User: I have a 63-residue minibinder posed against an aspartic peptidase DDI1-type domain-containing protein from Ensete ventricosum; the target sequence may be one domain of it.
Target sequence: MVVTACITNSYVKCIMIDIGSSIDILYLDAFHELGMTNRDLIPMTSTLTGFTDDAITPEGVATLPVTFGDEPRIKTLMVHFMVVDLPSAYNVIIGRPTLNKLRAIVSTDHRSMKFPTSAGPGEIKNDPRELR
Starting binder sequence: PVKLHELSFDGDYLNLVFKQEASYEETKKVARELAEIFLGEPLEPVEEYEENGKYFFIFKEPQ

Folding the sequences together gives this model.
């Protein structure tokens, strides 16, 4: 399922919702398009896997606000992104850490994600029409 | 290679779970690095154990 959300002040498309991912990922090209620099990263030196079969050393971790949904049914979370220098069709992967914090329910049948907000249940539908 | 199975926050605790595909020493090094990044300072796990083919590291958020 591919969605759009607001990250910091920018509308970001091509966000993959992946319950199979143990982490949240921000690809380096998208990180730069958001206007972020090395100042916005906590560097990481360890190599790991957990979302791909390949071992990678992430560039670091960026903690950014992400707003899901449309007014008035929105939820904003601080997300710890693992920033990686890999080619991808997606800007962002939202994995289990954020989906659990959001208390999201993902429906493959309806191609949508629902989550509680202060203004009632929010919903985001699949938006596959644009790739970055 | 160190393989992350689960990363979660539960109250004041960060839970890191890894599949046992690397040595304990290599895995603990990664766990401590992640905990330092997420919690803002060098920490030792308050609990660590092995179960069902996985290494578990629990870190408490500092005050």
């Amino acid at each position: 399922m591919v969605v759009t959300a607001c990250i910091t002040n920018s509308y970001v498309k091509c966000i993959m919702i992946d319950i199979g991912s143990s982490i949240d990922i921000l690809y380096l090209d998208a990180f730069h398009e958001l206007g972020m620099t090395n100042r916005d990263l906590i560097p990481m030196t360890s190599t790991l896997t957990g979302f791909t079969d390949d071992a990678i050393t992430p560039e670091g971790v960026a903690t950014l606000p992400v707003t899901f949904g449309d007014e008035p049914r929105i939820k904003t979370l601080m997300v710890h992104f693992m920033v990686v220098d890999l080619p991808s069709a997606y800007n962002v992967i939202i994995g289990r850490p954020t989906l659990n914090k959001l208390r999201a329910i993902v429906s493959t049948d309806h191609r949508s994600m629902k989550f509680p907000t202060s203004a009632g249940p929010g919903e985001i539908k699949n938006d596959p029409r644009e790739l970055r | 290679p160190v393989k992350l199975h689960e990363l979660s926050f539960d109250g004041d605790y960060l839970n890191l779970v890894f599949k046992q595909e690397a040595s304990y020493e290599e895995t603990k090094k990664v766990a401590r690095e992640l905990a330092e990044i997420f919690l803002g300072e060098p920490l030792e796990p308050v609990e660590e154990y092995e179960e069902n083919g996985k290494y578990f590291f629990i870190f408490k958020e500092p005050q």
How does the starting design sit?

Model: Two parts of the binder meet the target. In its first loop and strand, the backbones of Val2 and Leu4 hydrogen-bond to target Thr49, Leu4's also to Ser22, and His5's to Arg96. Glu6 forms a salt bridge with Arg96, and Phe9 lies against His80. On the first helix, Val30 rests on Ser46, Glu33 hydrogen-bonds to Thr45 and Ser46, and Leu34, Ile37 and Phe38 cover a greasy patch around Ile42, Met44, Val61 and His80. None of this is measured: the structures are computed, and every effect I report rests on how a structure prediction model scores the interface.

User: Suppose the starting design acquires L4P and E6M together. Which way would binding move?

Model: Leu4 contributes those backbone hydrogen bonds to Ser22 and Thr49, and Glu6 the salt bridge to Arg96. Downward, most likely, and by a lot. The model finds no reliable placement for the variant, so the starting design stands. Proline's backbone is poorer at hydrogen bonding and methionine has no charge to offer Arg96; either could be to blame, and the pair doesn't say which.

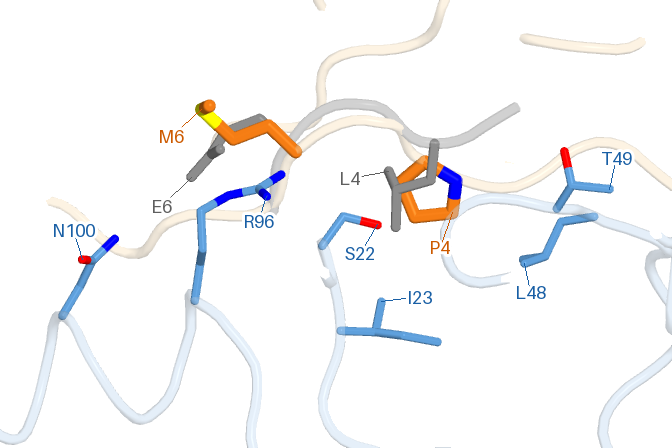
Close-up of L4P and E6M laid onto the earlier design's pose, near target Ser22, Thr49 and Arg96, with old side chains gray, new ones orange and target residues blue. These views use one predicted model apiece and draw its polar contacts as dashes; the discussion ignores those that don't recur across predictions.

User: What does K3F do to predicted affinity?

Model: Lys3 sits in the first loop, only grazing target Thr49 and Gly50. Predicted affinity rises, clearly, and K3F is carried forward. Phe3 now lies firmly against both residues, probably because a large aromatic ring offers more surface to bury than lysine's charged chain.

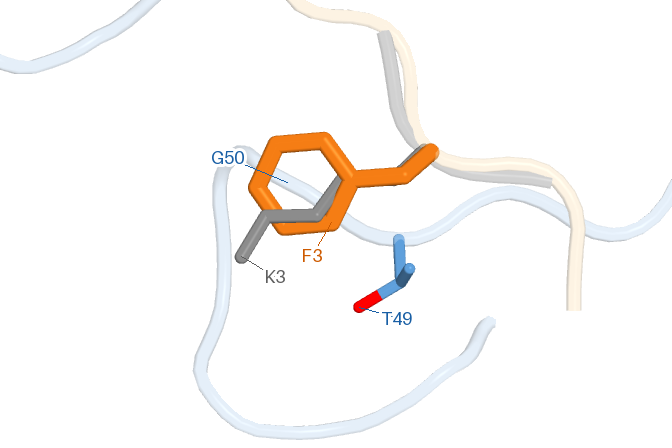
Close-up of K3F beside target Thr49 and Gly50.

User: Would E21T be a gain or a loss for binding to the target?

Model: Glu21 is in a loop with no steady contact to the target. Neither one, by the prediction. Thr21 makes no steady contact either, which likely explains the flat result. The best design so far keeps Glu21.

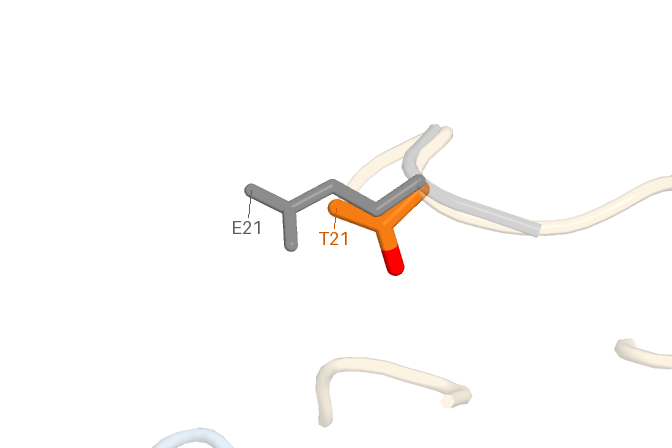
Close-up of E21T, with no target residue close enough to be drawn.

User: What is the net effect on binding of V30H?

Model: Val30, on the helix, rests against target Ser46. The prediction is a large net loss in binding, so valine stays. No dependable pose emerges for His30, so there are no new contacts to read. Histidine is bulkier and more polar than valine, which may fit poorly here.

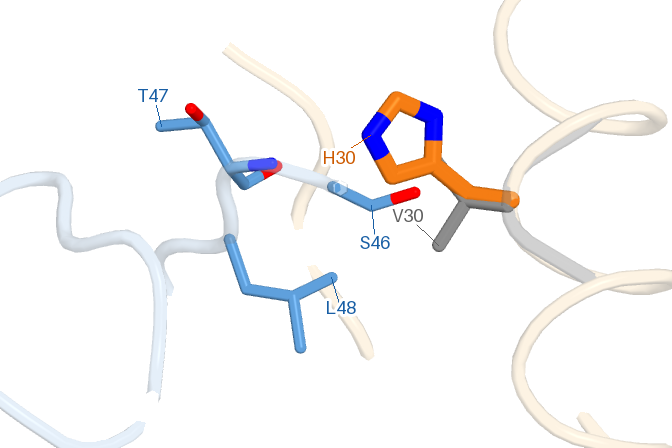
Close-up of V30H laid onto the earlier design's pose, near target Ser46, Thr47 and Leu48.

User: And if the best design so far acquires L34E, which way does binding go?

Model: Leu34 covers target Met44 from the helix. Downward, most likely, and steeply; the change is dropped. The model can't settle on a pose for Glu34. A plausible reason is that a negative charge is a poor partner for methionine's greasy side chain.

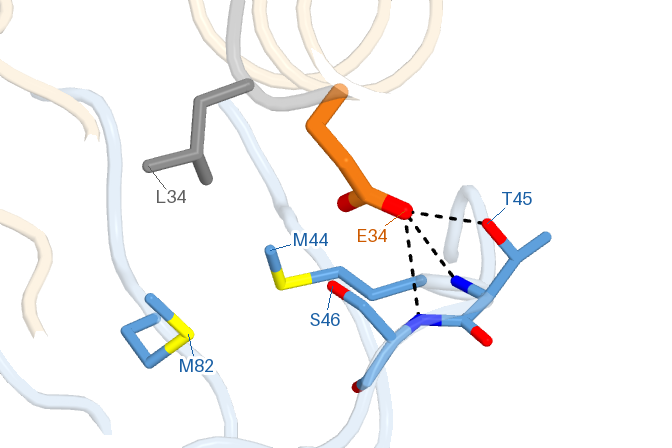
Close-up of L34E near target Met44, Thr45, Ser46 and Met82.

User: Describe the effect on predicted affinity of V2S and L34D together.

Model: Val2 lies on target Leu48 and pairs backbone to backbone with Thr49, while Leu34 again covers Met44. Predicted affinity falls sharply, and neither change is kept. Once more there is no trustworthy pose. L34D puts an acid where L34E already fails, so it may account for much of the loss; V2S can't be judged from this pair.

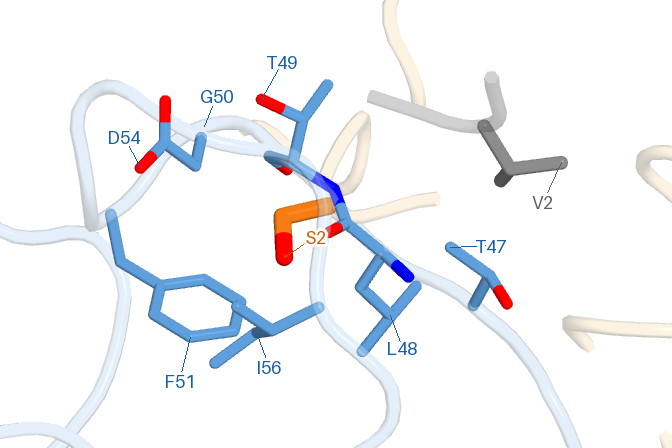
Close-up of V2S laid onto the earlier design's pose, near target Thr47, Leu48 and Thr49.

User: Would P1A with T27S be a gain or a loss?

Model: Pro1 packs against target Thr49, and Thr27, on the helix, has no steady contact. A gain, the model predicts, and a plain one, so both changes carry forward. Ala1 only brushes Thr47, Thr49 and Ala55, and Ser27 still touches nothing steadily. Elsewhere, Val2's backbone now bonds to Thr47, Leu7 reaches Pro97 and Leu34 adds Met82, though Val2 leaves Leu48 and Leu4 loses its Thr49 bond. Perhaps the smaller first residue lets the loop resettle, but the two changes aren't separated.

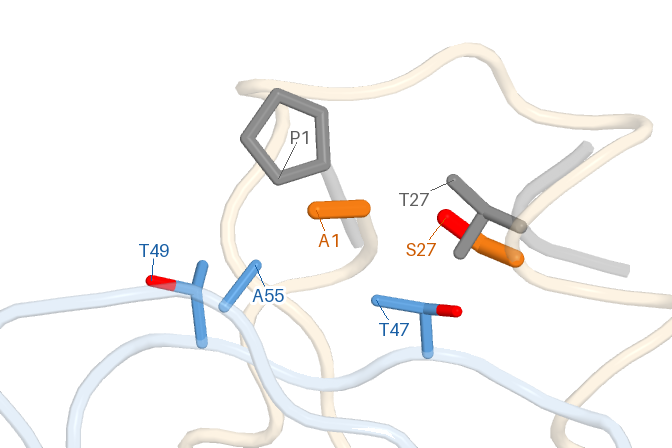
Close-up of P1A and T27S, with target Thr47, Thr49 and Ala55.

User: What is the net effect of altering that design to give E33N?

Model: Glu33 packs on target Met44 and hydrogen-bonds to Thr45 and Ser46, through both their backbones and their side chains. A large net loss in binding is predicted, and Glu33 stays. Asn33 merely grazes those three residues. It is shorter and uncharged, so it probably can't replace glutamate's hydrogen bonds.

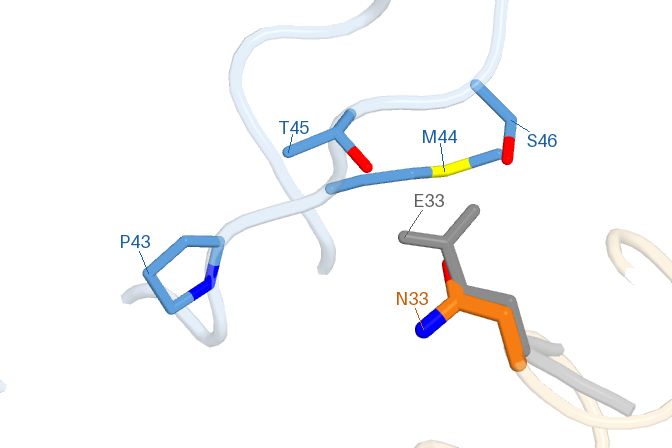
Close-up of E33N near target Pro43, Met44, Thr45 and Ser46.

User: Now E21T again, on this newer background. Which direction would binding move?

Model: Glu21 still has no steady partner on the target. Probably nowhere; the prediction stays flat, as it does on the earlier background, and the best design so far is unchanged. Thr21 touches nothing steadily. A few contacts shift elsewhere, such as Leu34 leaving Met82, but with no visible effect on the outcome.

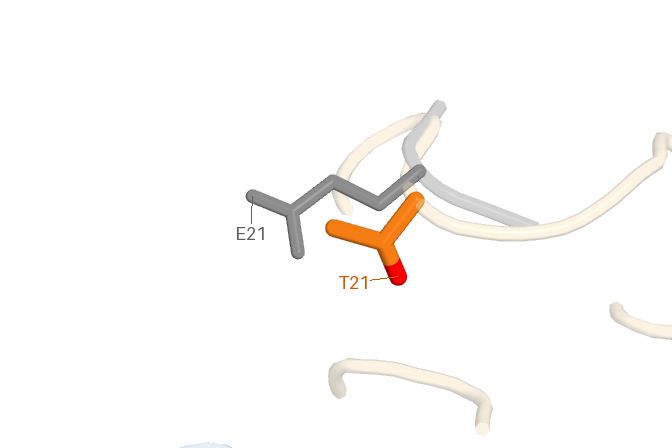
Close-up of E21T on the newer background, with no target residue close enough to be drawn.

User: How does L34Y change predicted affinity?

Model: Leu34 now packs on both Met44 and Met82 of the target. Predicted affinity falls heavily, so leucine remains. Tyr34 gets no reliable pose. It isn't charged like the acids tried here, but it is much larger than leucine, and the space may not admit it.

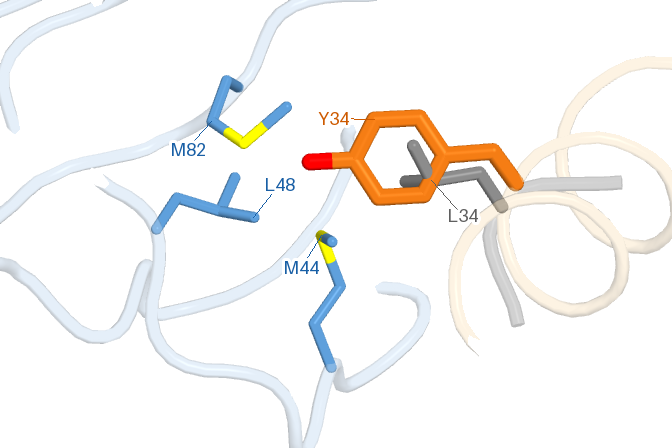
Close-up of L34Y near target Met44, Leu48 and Met82.

User: Is E6Q a gain or a loss?

Model: Glu6 holds the salt bridge to target Arg96. A loss, and a large one, in the prediction; Glu6 is retained. Gln6 only skims Ser22 and Arg96. Glutamine is nearly the same size but neutral, so the missing charge is the likely reason.

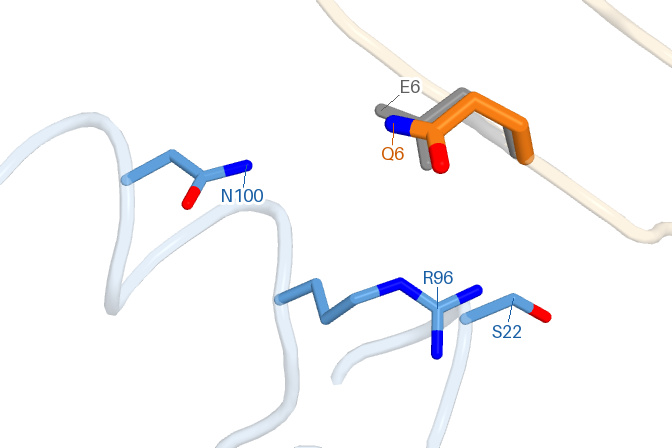
Close-up of E6Q near target Ser22, Arg96 and Asn100.

User: What net effect does I37M have?

Model: Ile37 packs on target Ile42, Met44 and Val61. The model expects a net loss in binding, plain rather than drastic, and isoleucine stays. Met37 gives up Ile42 but spreads over Met44, Pro58, Gly60, Val61 and Met82. Away from it, Val30 leaves Ser46 and Leu7 leaves Pro97. Since Met37 itself touches more residues than before, its own contacts don't explain the loss.

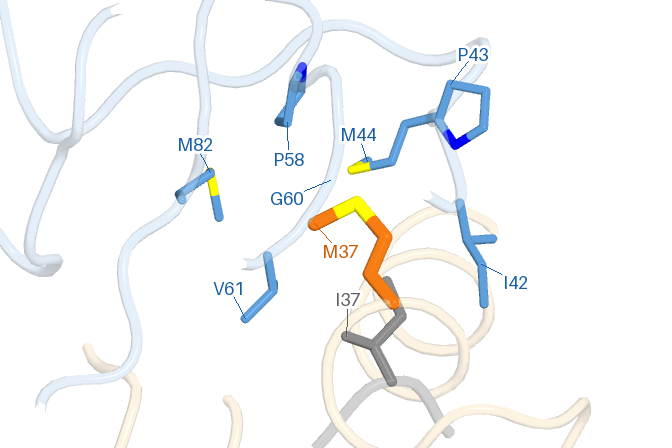
Close-up of I37M, with target Ile42, Met44, Val61 and Met82 among the residues drawn.

User: If the best design so far acquires E33Y and F38Y together, which way does binding move?

Model: Glu33 makes its hydrogen bonds to Thr45 and Ser46, and Phe38 packs on target Val61 and His80. Downward, most likely, by a wide margin, and both changes are set aside. No dependable pose remains. Tyr33 lacks glutamate's negative charge and is far bulkier, which may matter, but the pair alone can't assign the blame.

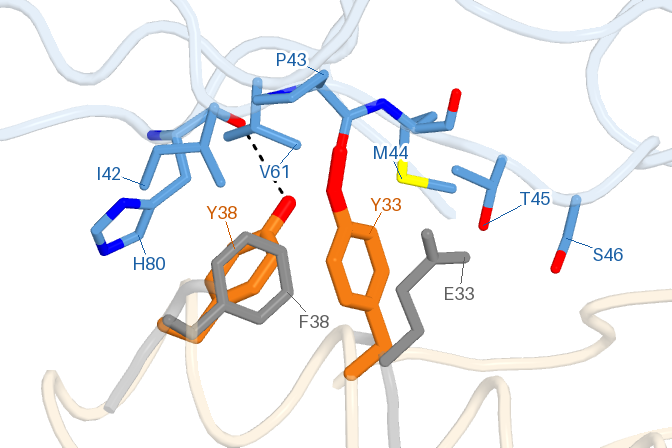
Close-up of E33Y and F38Y near target Met44, Thr45, Ser46, Val61 and His80.

User: What happens to predicted affinity with V17I?

Model: Val17, on the second strand, has no steady contact with the target. Predicted affinity holds steady, and the best design so far keeps valine. Ile17 makes no steady contact either, and such a small change in size away from the interface would be expected to matter little.

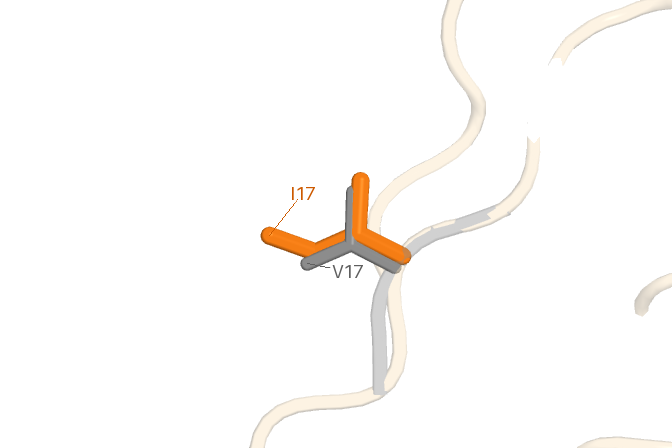
Close-up of V17I, with no target residue close enough to be drawn.

User: Would F9L plus E33Q be a gain or a loss?

Model: Phe9 packs on target His80, and Glu33 holds Met44, Thr45 and Ser46. A loss, predicted to be large, so neither is adopted. Leu9 has no steady contact, and Gln33 keeps Met44 but not the hydrogen bonds. Losing glutamate's charge may weaken that bonding, though F9L could share the blame.

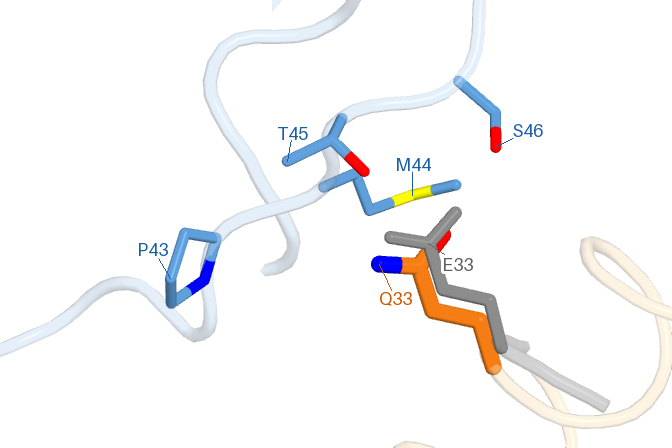
Close-up of E33Q near target Pro43, Met44, Thr45 and Ser46.

User: What is the net effect of F38Y alone?

Model: Phe38 packs on target Val61 and His80. A net gain in binding is predicted, a plain one, and F38Y is carried forward. Tyr38 keeps both contacts, while Glu33 adds packing on Thr45 and Leu34 gives up Met82. Tyrosine retains the aromatic ring and adds a polar group, which may suit the surroundings of His80. The result also points to E33Y as the harmful half of the earlier pair.

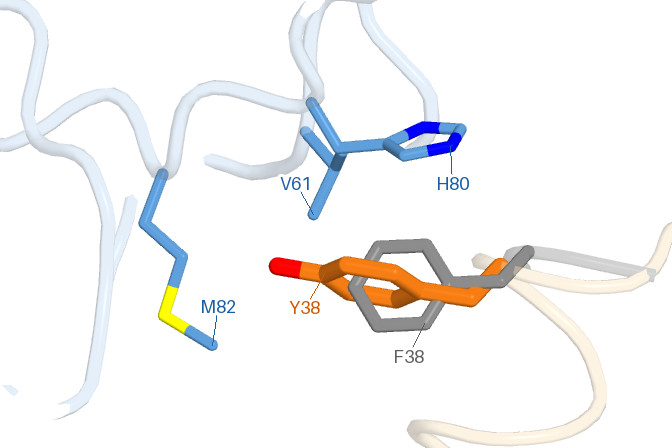
Close-up of F38Y near target Val61, His80 and Met82.

User: Say the design now acquires A1P and L7Y. Up or down?

Model: Ala1 packs on target Thr47, and Leu7 on Pro97. Downward, most likely, and far, so both are rejected. Oddly, Pro1 gains Thr49 and Ala55, and Tyr7 keeps Pro97. The visible losses lie elsewhere: Val2's backbone bonding to Thr49 is reduced, and Tyr38 leaves Val61. The local contacts don't explain the drop, nor can the two changes be told apart.

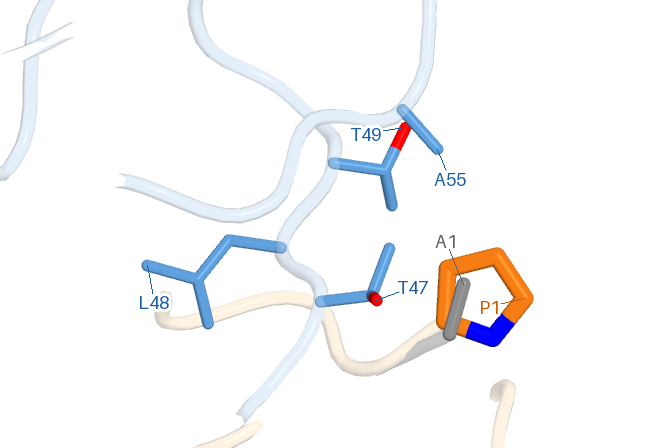
Close-up of A1P near target Thr47, Leu48, Thr49 and Ala55.

User: Describe the effect of V2L on predicted affinity.

Model: Val2's backbone hydrogen-bonds to target Thr47 and Thr49. Predicted affinity falls, plainly, and valine stays. Leu2 keeps the Thr49 bonds but loses the one to Thr47, and Glu33 no longer packs on Thr45. Leucine's extra size may disturb how the loop lies.

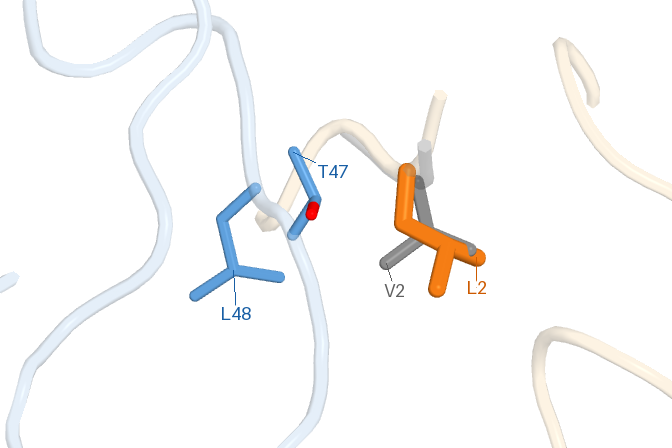
Close-up of V2L near target Thr47 and Leu48.

User: And F9Y: gain or loss?

Model: Phe9 now only skims target His80. A loss, the model predicts, of plain size, so phenylalanine stays. Tyr9 skims His80 and Lys101, while Glu33 loses Thr45 and Tyr38 loses Val61. The added polar group may be unwelcome here, but the slight local contacts explain little.

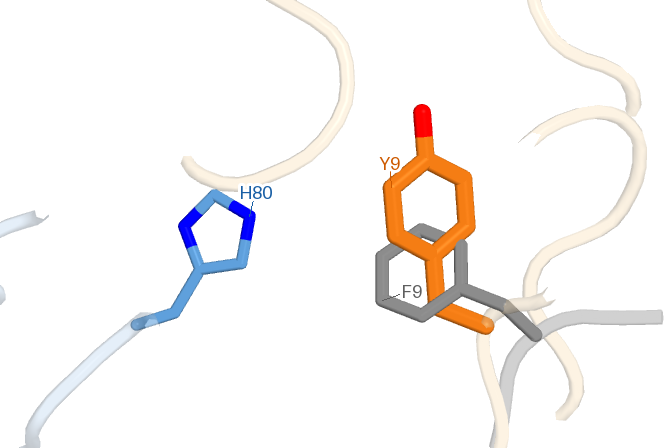
Close-up of F9Y near target His80.

User: So which design comes out on top?

Model: The one carrying K3F, P1A, T27S and F38Y, with a large predicted improvement over the starting design and a confidently modelled interface.
Final binder sequence: AVFLHELSFDGDYLNLVFKQEASYEESKKVARELAEIYLGEPLEPVEEYEENGKYFFIFKEPQ

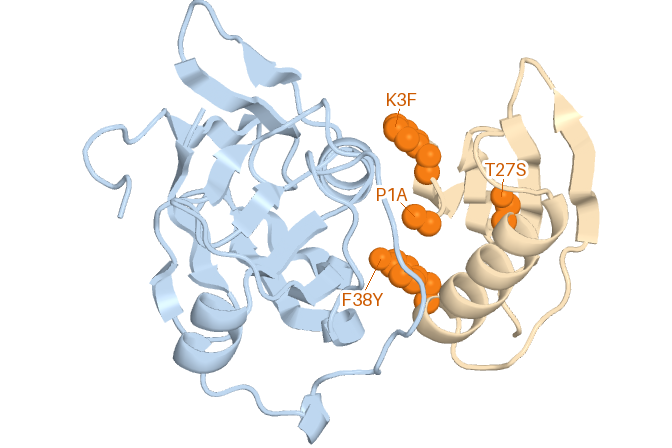
The whole final complex, target pale blue and binder pale orange, with the side chains that differ from the start as orange spheres.

User: What does this target want from a binder?

Model: On the helix, the predictions favor a medium-sized greasy residue at 34, facing Met44: leucine holds, while glutamate and tyrosine fail badly. Position 37 favors isoleucine over methionine, and 30 valine over histidine. Position 33 favors glutamate, which reaches Thr45 and Ser46; asparagine fails alone, and glutamine and tyrosine fail in pairs. At 38, beside Val61 and His80, tyrosine beats phenylalanine, yet at 9 the same swap loses.

On the first strand, position 6 needs a negative charge for Arg96, since even glutamine is costly. In the loop before it, an aromatic at 3 suits Thr49 and Gly50, and valine at 2 is preferred to leucine. Alanine at 1 looks better than proline, though only from paired changes, and proline at 4 is suspect for the same reason. Positions 17 and 21 touch nothing steadily, and the changes tried there are neutral.

So the predictions favor keeping the acids opposite Arg96 and Thr45–Ser46, keeping charge and bulk away from Met44, and adding aromatic surface where it has room to lie flush. Whether any of these designs really binds remains unknown.